# A nanobody against a MarR family regulator

The target is a MarR family transcriptional regulator from Devosia, possibly a single domain of it. The nanobody's site consists of several helices and the loops beside them.

Target sequence: MAVLDLKHLPGHLARRFHQISTTLFDVEMSRVGLVLTPVQFAALVALRDRPDVDQATLAATIAYDRTTIGGVIDRLAEKGMVERNADPSDRRCKRLKLAPAGRDALAIAEPLVARSQQELVSSLSATEQEQLLGLMQKVVDALGDKSRTSRSH

Starting nanobody: QVQLQESGGGLVQAGGSLRLSCAASGRTFSNIARGWFRQAPGKEREFVAAVQWEGGPIYNADSVKGRFTISRDNAKNTVSLQMNSLKPEDTAVYYCAAWRTYPSSSPFTIYWGQGTQVTVSS

In silico complex, binder last:
Amino acid sequence: MAVLDLKHLPGHLARRFHQISTTLFDVEMSRVGLVLTPVQFAALVALRDRPDVDQATLAATIAYDRTTIGGVIDRLAEKGMVERNADPSDRRCKRLKLAPAGRDALAIAEPLVARSQQELVSSLSATEQEQLLGLMQKVVDALGDKSRTSRSH
Amino acid sequence: QVQLQESGGGLVQAGGSLRLSCAASGRTFSNIARGWFRQAPGKEREFVAAVQWEGGPIYNADSVKGRFTISRDNAKNTVSLQMNSLKPEDTAVYYCAAWRTYPSSSPFTIYWGQGTQVTVSS
């Protein structure tokens, strides 16, 4: 028997919670035949809300690993959902924007993602949902800078 | 290439019904979803309903739940939207749409019809 009781560790519970959230997300995407991951969806939302950002800004906005965000963007570009354009003032810099296909995919995905999140917390009362979100937000607000991996430089 | 043609739009009194139809022609795939979107003046395009190539309806927007029913006839390559208990808020251009549903290295593509006007008078 392990000395450490994993089921009482906040990090372990958060990982299991995230796995459930991802599963529910994937079910909804499968219903409509979209091939999107949660991080790809987050990137599309961020670009809709804040266009013409560079890759590093996008990674920061969605709290994703800077060293692997390029692969996320590559997949979205392959799908025709995101465009990379050279910055006229700095040709080494690429600006990202949401393509029409990405806007269309979001119109389909967004209401379904909202449904998945309601299902995720559906076993909780309204009061418990407020408490859960408040406590999670409190931790994120206090320690959010430490969520980036040490591999991202 | 998929070509989509809507029909059945028009003017109707509140509380009435309309049935929209969408015929598809051109290249067909077994892995295509079909759906309806609508766009009211000054608003963004809203996803209304969808159905997979096989199986039943896969989505209905909360705003039309219980009032609109999507159905398909694979033999005629058509998709229909039965709209009951229509409200003035349902006034919009309705677009038929189709998109490929399998993962691939191909770009995501949605095929749009030209749209059909539905006007619900109060």
């Amino acid at each position: 028997m392990a000395v450490l009781d994993l089921k009482h560790l906040p990090g372990h519970l958060a990982r299991r919670f995230h796995q459930i959230s991802t599963t529910l997300f994937d079910v909804e995407m499968s219903r409509v035949g979209l091939v999107l991951t949660p991080v790809q969806f987050a990137a599309l939302v961020a670009l809709r809300d804040r266009p013409d950002v560079d890759q590093a800004t996008l990674a920061a906005t969605i709290a994703y690993d800077r060293t692997t965000i390029g692969g996320v963007i590559d997949r979205l570009a392959e799908k025709g959902m995101v465009e990379r354009n050279a910055d006229p003032s700095d040709r080494r810099c690429k600006r990202l924007k949401l393509a029409p296909a990405g806007r269309d995919a979001l119109a389909i995905a967004e209401p379904l993602v909202a449904r998945s999140q309601q299902e995720l917390v559906s076993s909780l009362s309204a009061t418990e949902q407020e408490q859960l979100l408040g406590l999670m937000q409190k931790v994120v607000d206090a320690l959010g800078d430490k969520s980036r991996t040490s591999r991202s430089h | 290439q998929v070509q989509l043609q809507e029909s059945g739009g028009g003017l109707v009194q509140a509380g009435g019904s309309l049935r929209l139809s969408c015929a598809a022609s051109g290249r067909t795939f077994s892995n295509i979803a079909r759906g309806w979107f609508r766009q009211a003046p000054g608003k963004e395009r809203e996803f209304v309903a969808a159905v997979q190539w096989e199986g039943g309806p896969i989505y209905n927007a909360d705003s039309v739940k219980g009032r609109f029913t999507i159905s398909r006839d694979n033999a005629k390559n058509t998709v229909s939207l039965q709209m009951n208990s229509l409200k003035p808020e349902d006034t919009a251009v309705y677009y038929c749409a189709a998109w490929r549903t399998y993962p691939s290295s191909s770009p995501f593509t949605i095929y749009w019809g030209q749209g059909t006007q539905v006007t619900v008078s109060s």

Residues are numbered sequentially along each chain, not by an antibody scheme. All structures and binding changes here are computed predictions, not measurements.

At the start, binder Phe37, Phe47 and Trp99 gather around target Ile108. In the binder's CDR2 loop, Ile58 rests on target Arg31 and Val32, and Tyr59 on target Pro111, Leu112 and Arg115. In CDR3, Phe108 lies among target Leu34, Met81, Ala101 and Ala105. Each step makes replacements in the parent sequence, the best binder design so far.

## CDR3 and the target's loops

Does p.Thr101Trp with p.Pro103Thr strengthen or weaken the complex?

Result: The pair is predicted to weaken it and is dropped. Binder Thr101 touches target Gly33, whereas tryptophan spreads over Ser30, Gly33 and Val35. Binder Thr103 only grazes target Val35, where proline had no steady contact. Covering more of this loop does not pay here.

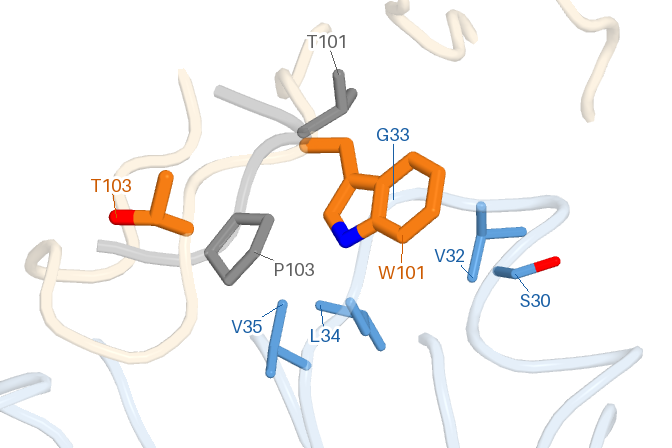
p.Thr101Trp and p.Pro103Thr, with old side chains gray, new ones orange, and target Ser30, Gly33 and Val35 blue. In every panel, a dashed line is a polar contact in that particular model; a bond that most other predictions lack is treated as absent in the text.

Might the variant with p.Ser106Asn and p.Pro107Arg be expected to bind more poorly?

Result: No; it is expected to bind better, and both replacements enter the parent sequence. The old serine and proline only skim the target around Glu78 and Lys79. Binder Asn106 now lies against target Lys79 and hydrogen-bonds to it, while Arg107 rests on target Gly80. Longer polar side chains plausibly close a gap, though neither can be credited alone. Elsewhere, binder Ile58 gains a backbone hydrogen bond to target Arg115, and binder Thr101 shifts from target Gly33 to Val35.

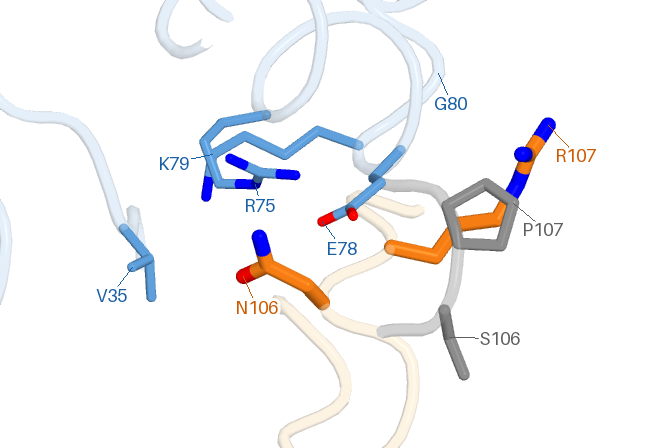
p.Ser106Asn and p.Pro107Arg beside target Glu78, Lys79 and Gly80.

Do p.Tyr59Phe and p.Phe108Asn together tend to improve or spoil binding?

Result: They spoil predicted binding badly and are dropped. The binder cannot be placed reliably, so its new contacts are unknown. A small polar amide probably suits the nonpolar surroundings of binder Phe108 poorly, but the hydroxyl lost from position 59 may also matter.

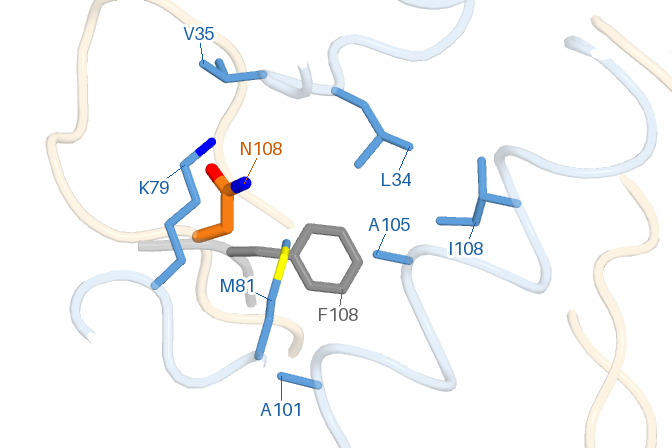
p.Phe108Asn with target Leu34, Met81, Ala101 and Ala105.

Does p.Thr101Leu leave affinity intact?

Result: No, predicted affinity drops, so threonine stays. Leucine meets target Val32 and Gly33 instead of Val35. Binder Tyr102 gains contacts with target Ser30 and Gly33, but the hydrogen bonds from binder Ile58 and Asn106 disappear, suggesting that the whole binder shifts.

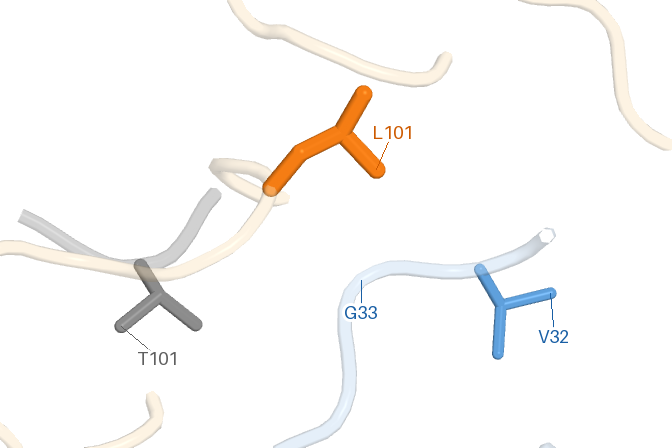
p.Thr101Leu near target Val32 and Gly33, with the old binder laid onto the new pose.

Could you tell me whether p.Phe108Tyr loses or gains affinity relative to the parent sequence?

Result: It is predicted to lose a great deal and is dropped. Binder Phe108 sits among nonpolar side chains and shares a backbone hydrogen bond with target Lys79. With tyrosine, no trustworthy arrangement emerges. The likely reading is that this pocket has neither room nor a partner for a hydroxyl.

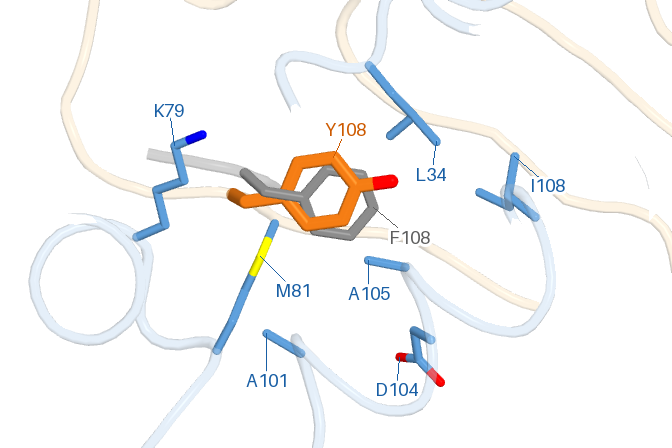
p.Phe108Tyr with target Leu34, Lys79, Met81, Ala101 and Ala105.

Does p.Arg100Gln with p.Thr101Val undermine what the parent sequence already does well?

Result: Yes, the pair undermines predicted binding and is not kept. Binder position 100 only brushes target Gly33 either way. Valine contacts target Gly33 rather than Val35, and binder Ile58 and Asn106 lose their hydrogen bonds, much as with leucine.

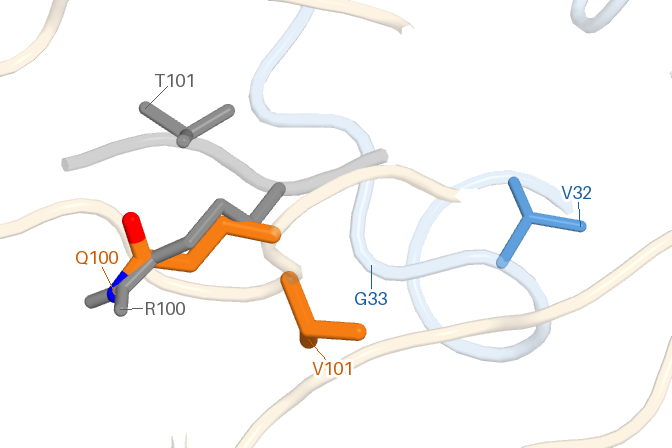
p.Arg100Gln and p.Thr101Val near target Val32 and Gly33, with the old binder laid onto the new pose.

## Around target Val32 and Lys79

Does p.Ile58Leu with p.Asn106Arg strengthen or weaken the complex?

Result: The modelled complex weakens, and the parent sequence stands. Leucine keeps isoleucine's contact with target Val32 and adds Arg31. Binder Arg106 hardly reaches target Lys79, to which asparagine was hydrogen-bonded. Facing lysine with another positive charge may contribute.

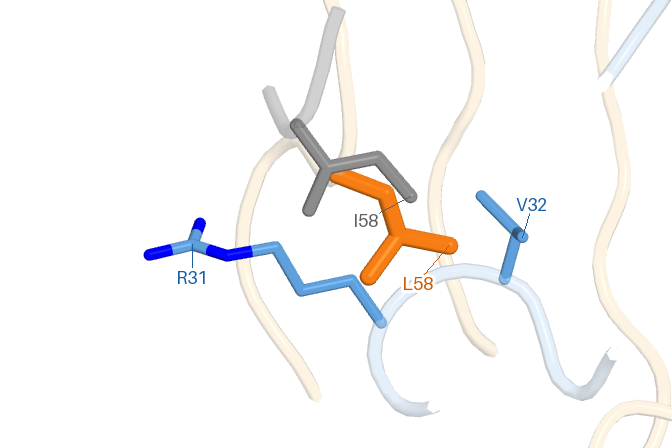
p.Ile58Leu beside target Arg31 and Val32.

Might the variant with p.Trp99Phe and p.Asn106Glu bind more poorly?

Result: Yes, poorer binding is expected, and neither is kept. Phenylalanine still touches target Ile108 but lacks the ring NH that tryptophan offers to the backbone of target Val32. Glutamate forms a salt bridge with target Lys79, yet binder Phe108 loses its backbone bond to that lysine. The new charge pair apparently cannot cover these losses.

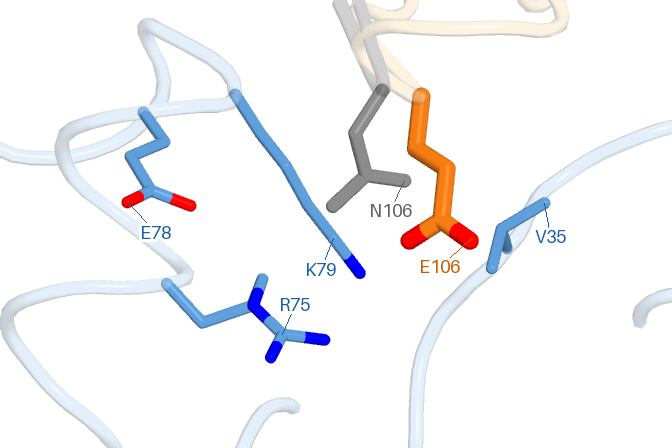
p.Asn106Glu beside target Val35 and Lys79.

Could you let me know whether p.Asn106Gly with p.Ile110Ser tends to improve or spoil binding?

Result: The pair is predicted to spoil it and is dropped. Glycine has no side chain to hold target Lys79. Serine trades isoleucine's packing against target Asp104 for a hydrogen bond, while binder Phe47 leaves target Ile108. Either replacement could be responsible.

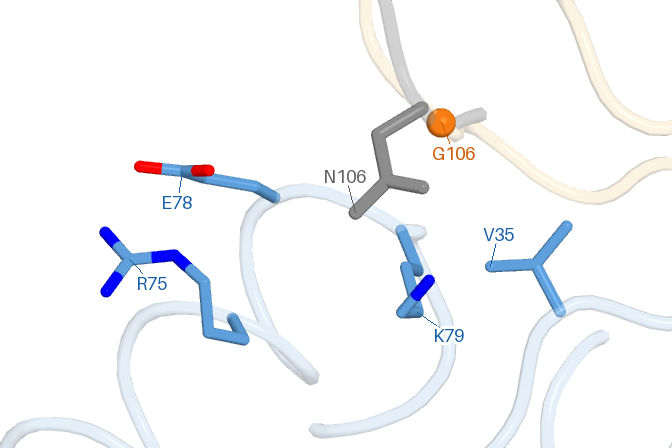
p.Asn106Gly beside target Glu78 and Lys79.

Do p.Thr101Val and p.Ser105Tyr leave affinity intact?

Result: No, predicted affinity drops sharply, and both are discarded. Valine again moves from target Val35 to Gly33, and binder Asn106 releases target Lys79. Tyrosine finds no steady partner where serine grazed target Glu78. These contacts do not explain the size of the loss.

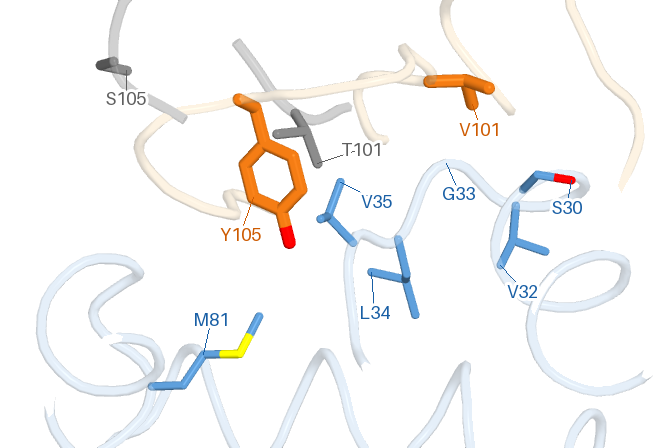
p.Thr101Val and p.Ser105Tyr with target Gly33, Val35 and Met81, the old binder laid onto the new pose.

Does the variant with p.Tyr59Arg and p.Thr101Ile lose or gain affinity?

Result: It is predicted to lose heavily and is dropped. Binder Tyr59 lay on target Pro111 and Leu112. Arginine leaves that nonpolar patch for a salt bridge with target Glu28, close to the positive target residues Arg31 and Arg115. Lost packing and repulsion are plausible causes, although binder Ile101, still on target Val35, may share the blame.

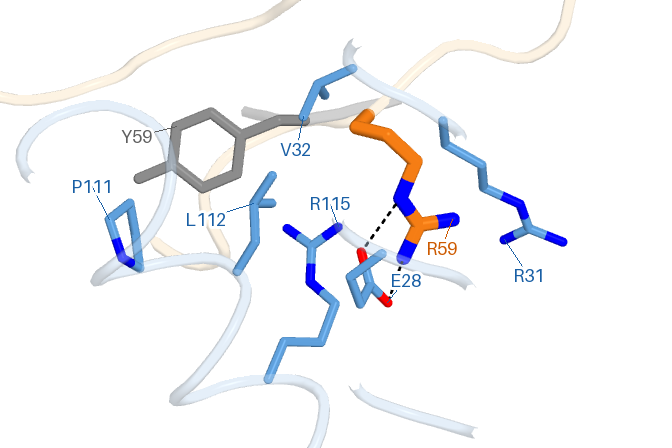
p.Tyr59Arg with target Glu28, Arg31, Pro111, Leu112 and Arg115.

Does p.Arg107Gln undermine the parent sequence's hold on the target?

Result: Yes, weaker binding is predicted, so arginine stays. Glutamine hydrogen-bonds to the backbone of target Lys79 instead of resting on Gly80, but neighbouring binder Asn106 loses its grip on that lysine. One new bond can come at the expense of another.

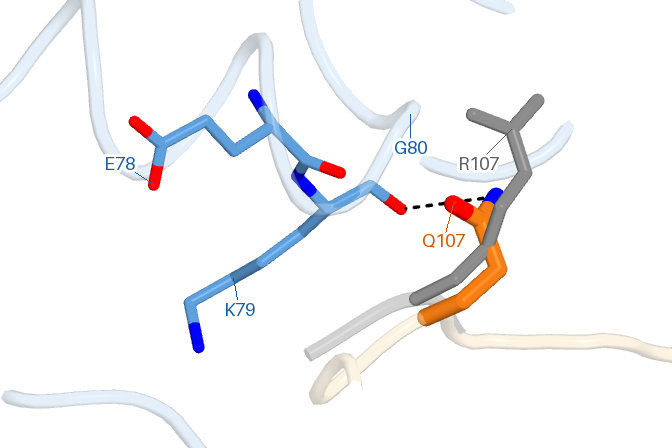
p.Arg107Gln beside target Glu78, Lys79 and Gly80.

Does p.Ser105Lys strengthen or weaken the complex?

Result: It is predicted to do neither, and the parent sequence stands. Lysine lies against target Glu78, which serine only brushed. Binder Asn106 exchanges target Lys79 for Val35, and binder Thr101 hydrogen-bonds to the backbone of target Gly33. Gains and losses seem to cancel.

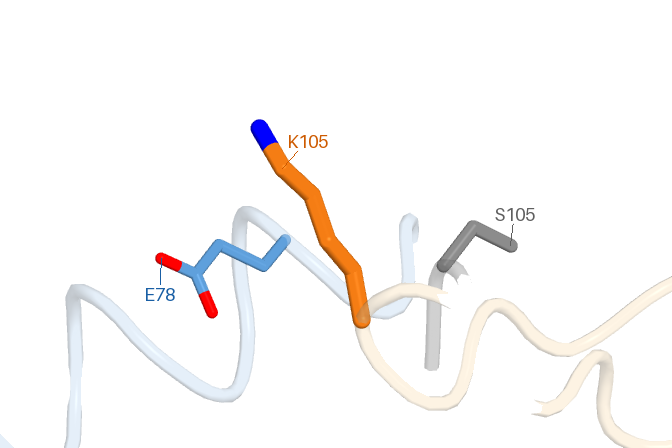
p.Ser105Lys beside target Glu78.

Might p.Thr101Val alone be expected to give poorer binding?

Result: Yes, poorer binding is expected, and threonine stays. Valine has nearly the same shape and still touches target Val35, but binder Asn106 loses target Lys79. The threonine hydroxyl may help set the loop's shape, which would fit the losses with tryptophan, leucine and isoleucine. The drop is smaller than with p.Ser105Tyr added, suggesting that tyrosine carries its own cost.

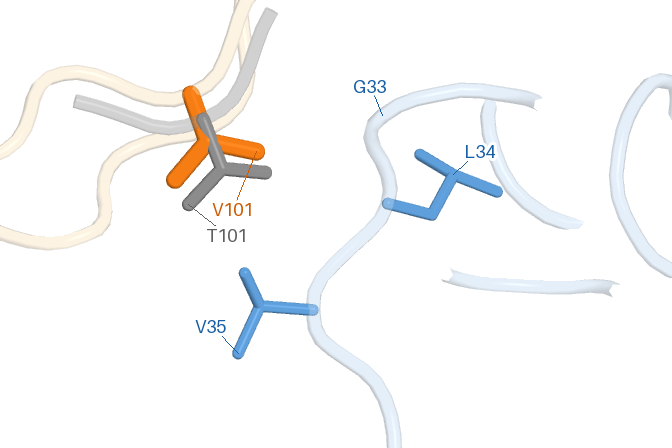
p.Thr101Val beside target Gly33, Leu34 and Val35.

## Along the target's helices

Does p.Ile58Thr tend to improve or spoil binding?

Result: It is predicted to improve it and joins the parent sequence. Threonine gives up isoleucine's contact with target Val32 and its backbone bond to Arg115, and merely grazes Arg31. However, binder Tyr59 now leans on target Arg115, binder Asn60 makes a backbone hydrogen bond to that arginine, and binder Trp53 reaches target Gly33. The smaller side chain may let its neighbours settle more favorably.

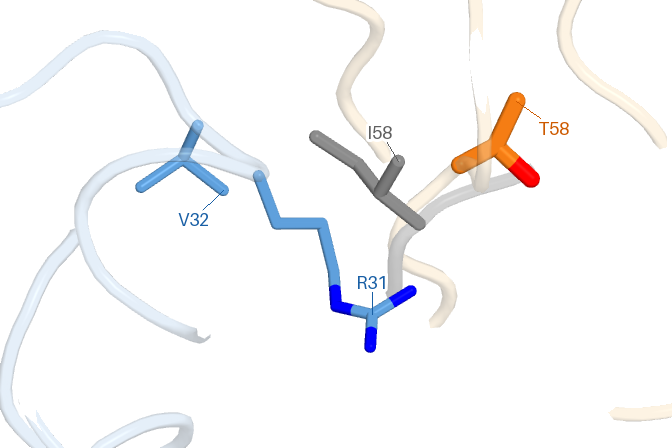
p.Ile58Thr beside target Arg31 and Val32.

Does p.Ile110Asn leave affinity intact?

Result: No, predicted affinity falls steeply, so isoleucine stays. Asparagine keeps the contact with target Asp104 and adds a hydrogen bond. Yet binder Phe47 leaves target Ile108, as it did in the variant carrying Ser110, and the CDR2 contacts rearrange. Isoleucine's nonpolar bulk may help keep the binder seated on this helix.

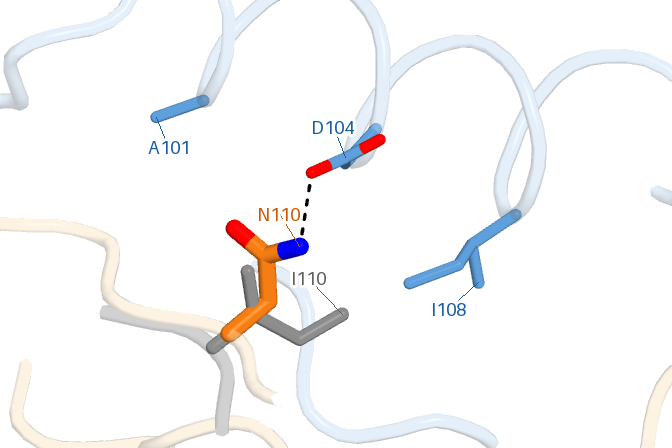
p.Ile110Asn beside target Ala101, Asp104 and Ile108.

Could you tell me whether p.Ala33Thr with p.Thr101Val loses or gains affinity?

Result: The pair is predicted to lose affinity and is dropped. In CDR1, threonine rests on target Val32, which alanine scarcely reached. Binder Val101 keeps target Val35, but binder Asn106 again releases target Lys79, and binder Trp53 leaves target Gly33. Valine alone was unfavorable earlier, so the effect of p.Ala33Thr remains unclear.

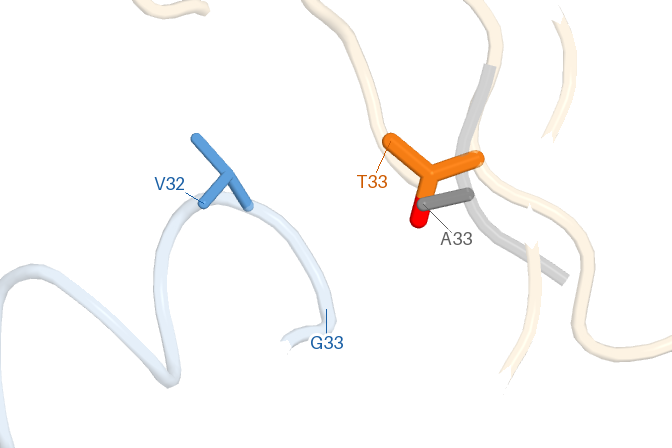
p.Ala33Thr beside target Val32 and Gly33.

## The whole interface

The best design carries p.Ile58Thr, p.Ser106Asn and p.Pro107Arg, and is predicted to bind far better than the starting nanobody.

Final sequence: QVQLQESGGGLVQAGGSLRLSCAASGRTFSNIARGWFRQAPGKEREFVAAVQWEGGPTYNADSVKGRFTISRDNAKNTVSLQMNSLKPEDTAVYYCAAWRTYPSSNRFTIYWGQGTQVTVSS

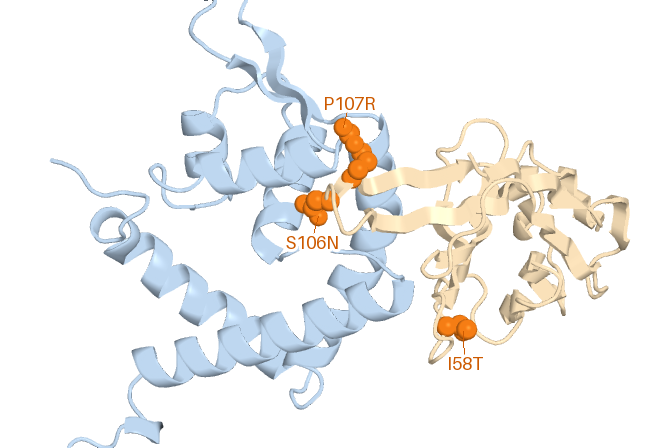
The final complex, with the target pale blue, the binder pale orange, and side chains that differ from the start as orange spheres.

The predictions favor a nonpolar core: binder Phe108 among target Leu34, Met81, Ala101 and Ala105, and binder Phe37, Phe47 and Trp99 around target Ile108, with the tryptophan also bonding to the backbone of target Val32. Binder Ile110 lies alongside on target Asp104, and binder Tyr59 covers target Pro111 and Leu112.

At the edges they favor polar side chains: binder Thr101 by target Val35, and binder Asn106 with Arg107 at target Lys79 and Gly80. In CDR2 they favor the small Thr58, with nearby binder Asn60 and Asp62 holding target Arg115 through a backbone hydrogen bond and a salt bridge.

They disfavor tyrosine at binder position 108, asparagine at 110, glutamine at 107 and nonpolar replacements at 101. Paired replacements also cast doubt on arginine at 59 and phenylalanine at 99. An added hydrogen bond or salt bridge is generally not favored here when it displaces existing contacts.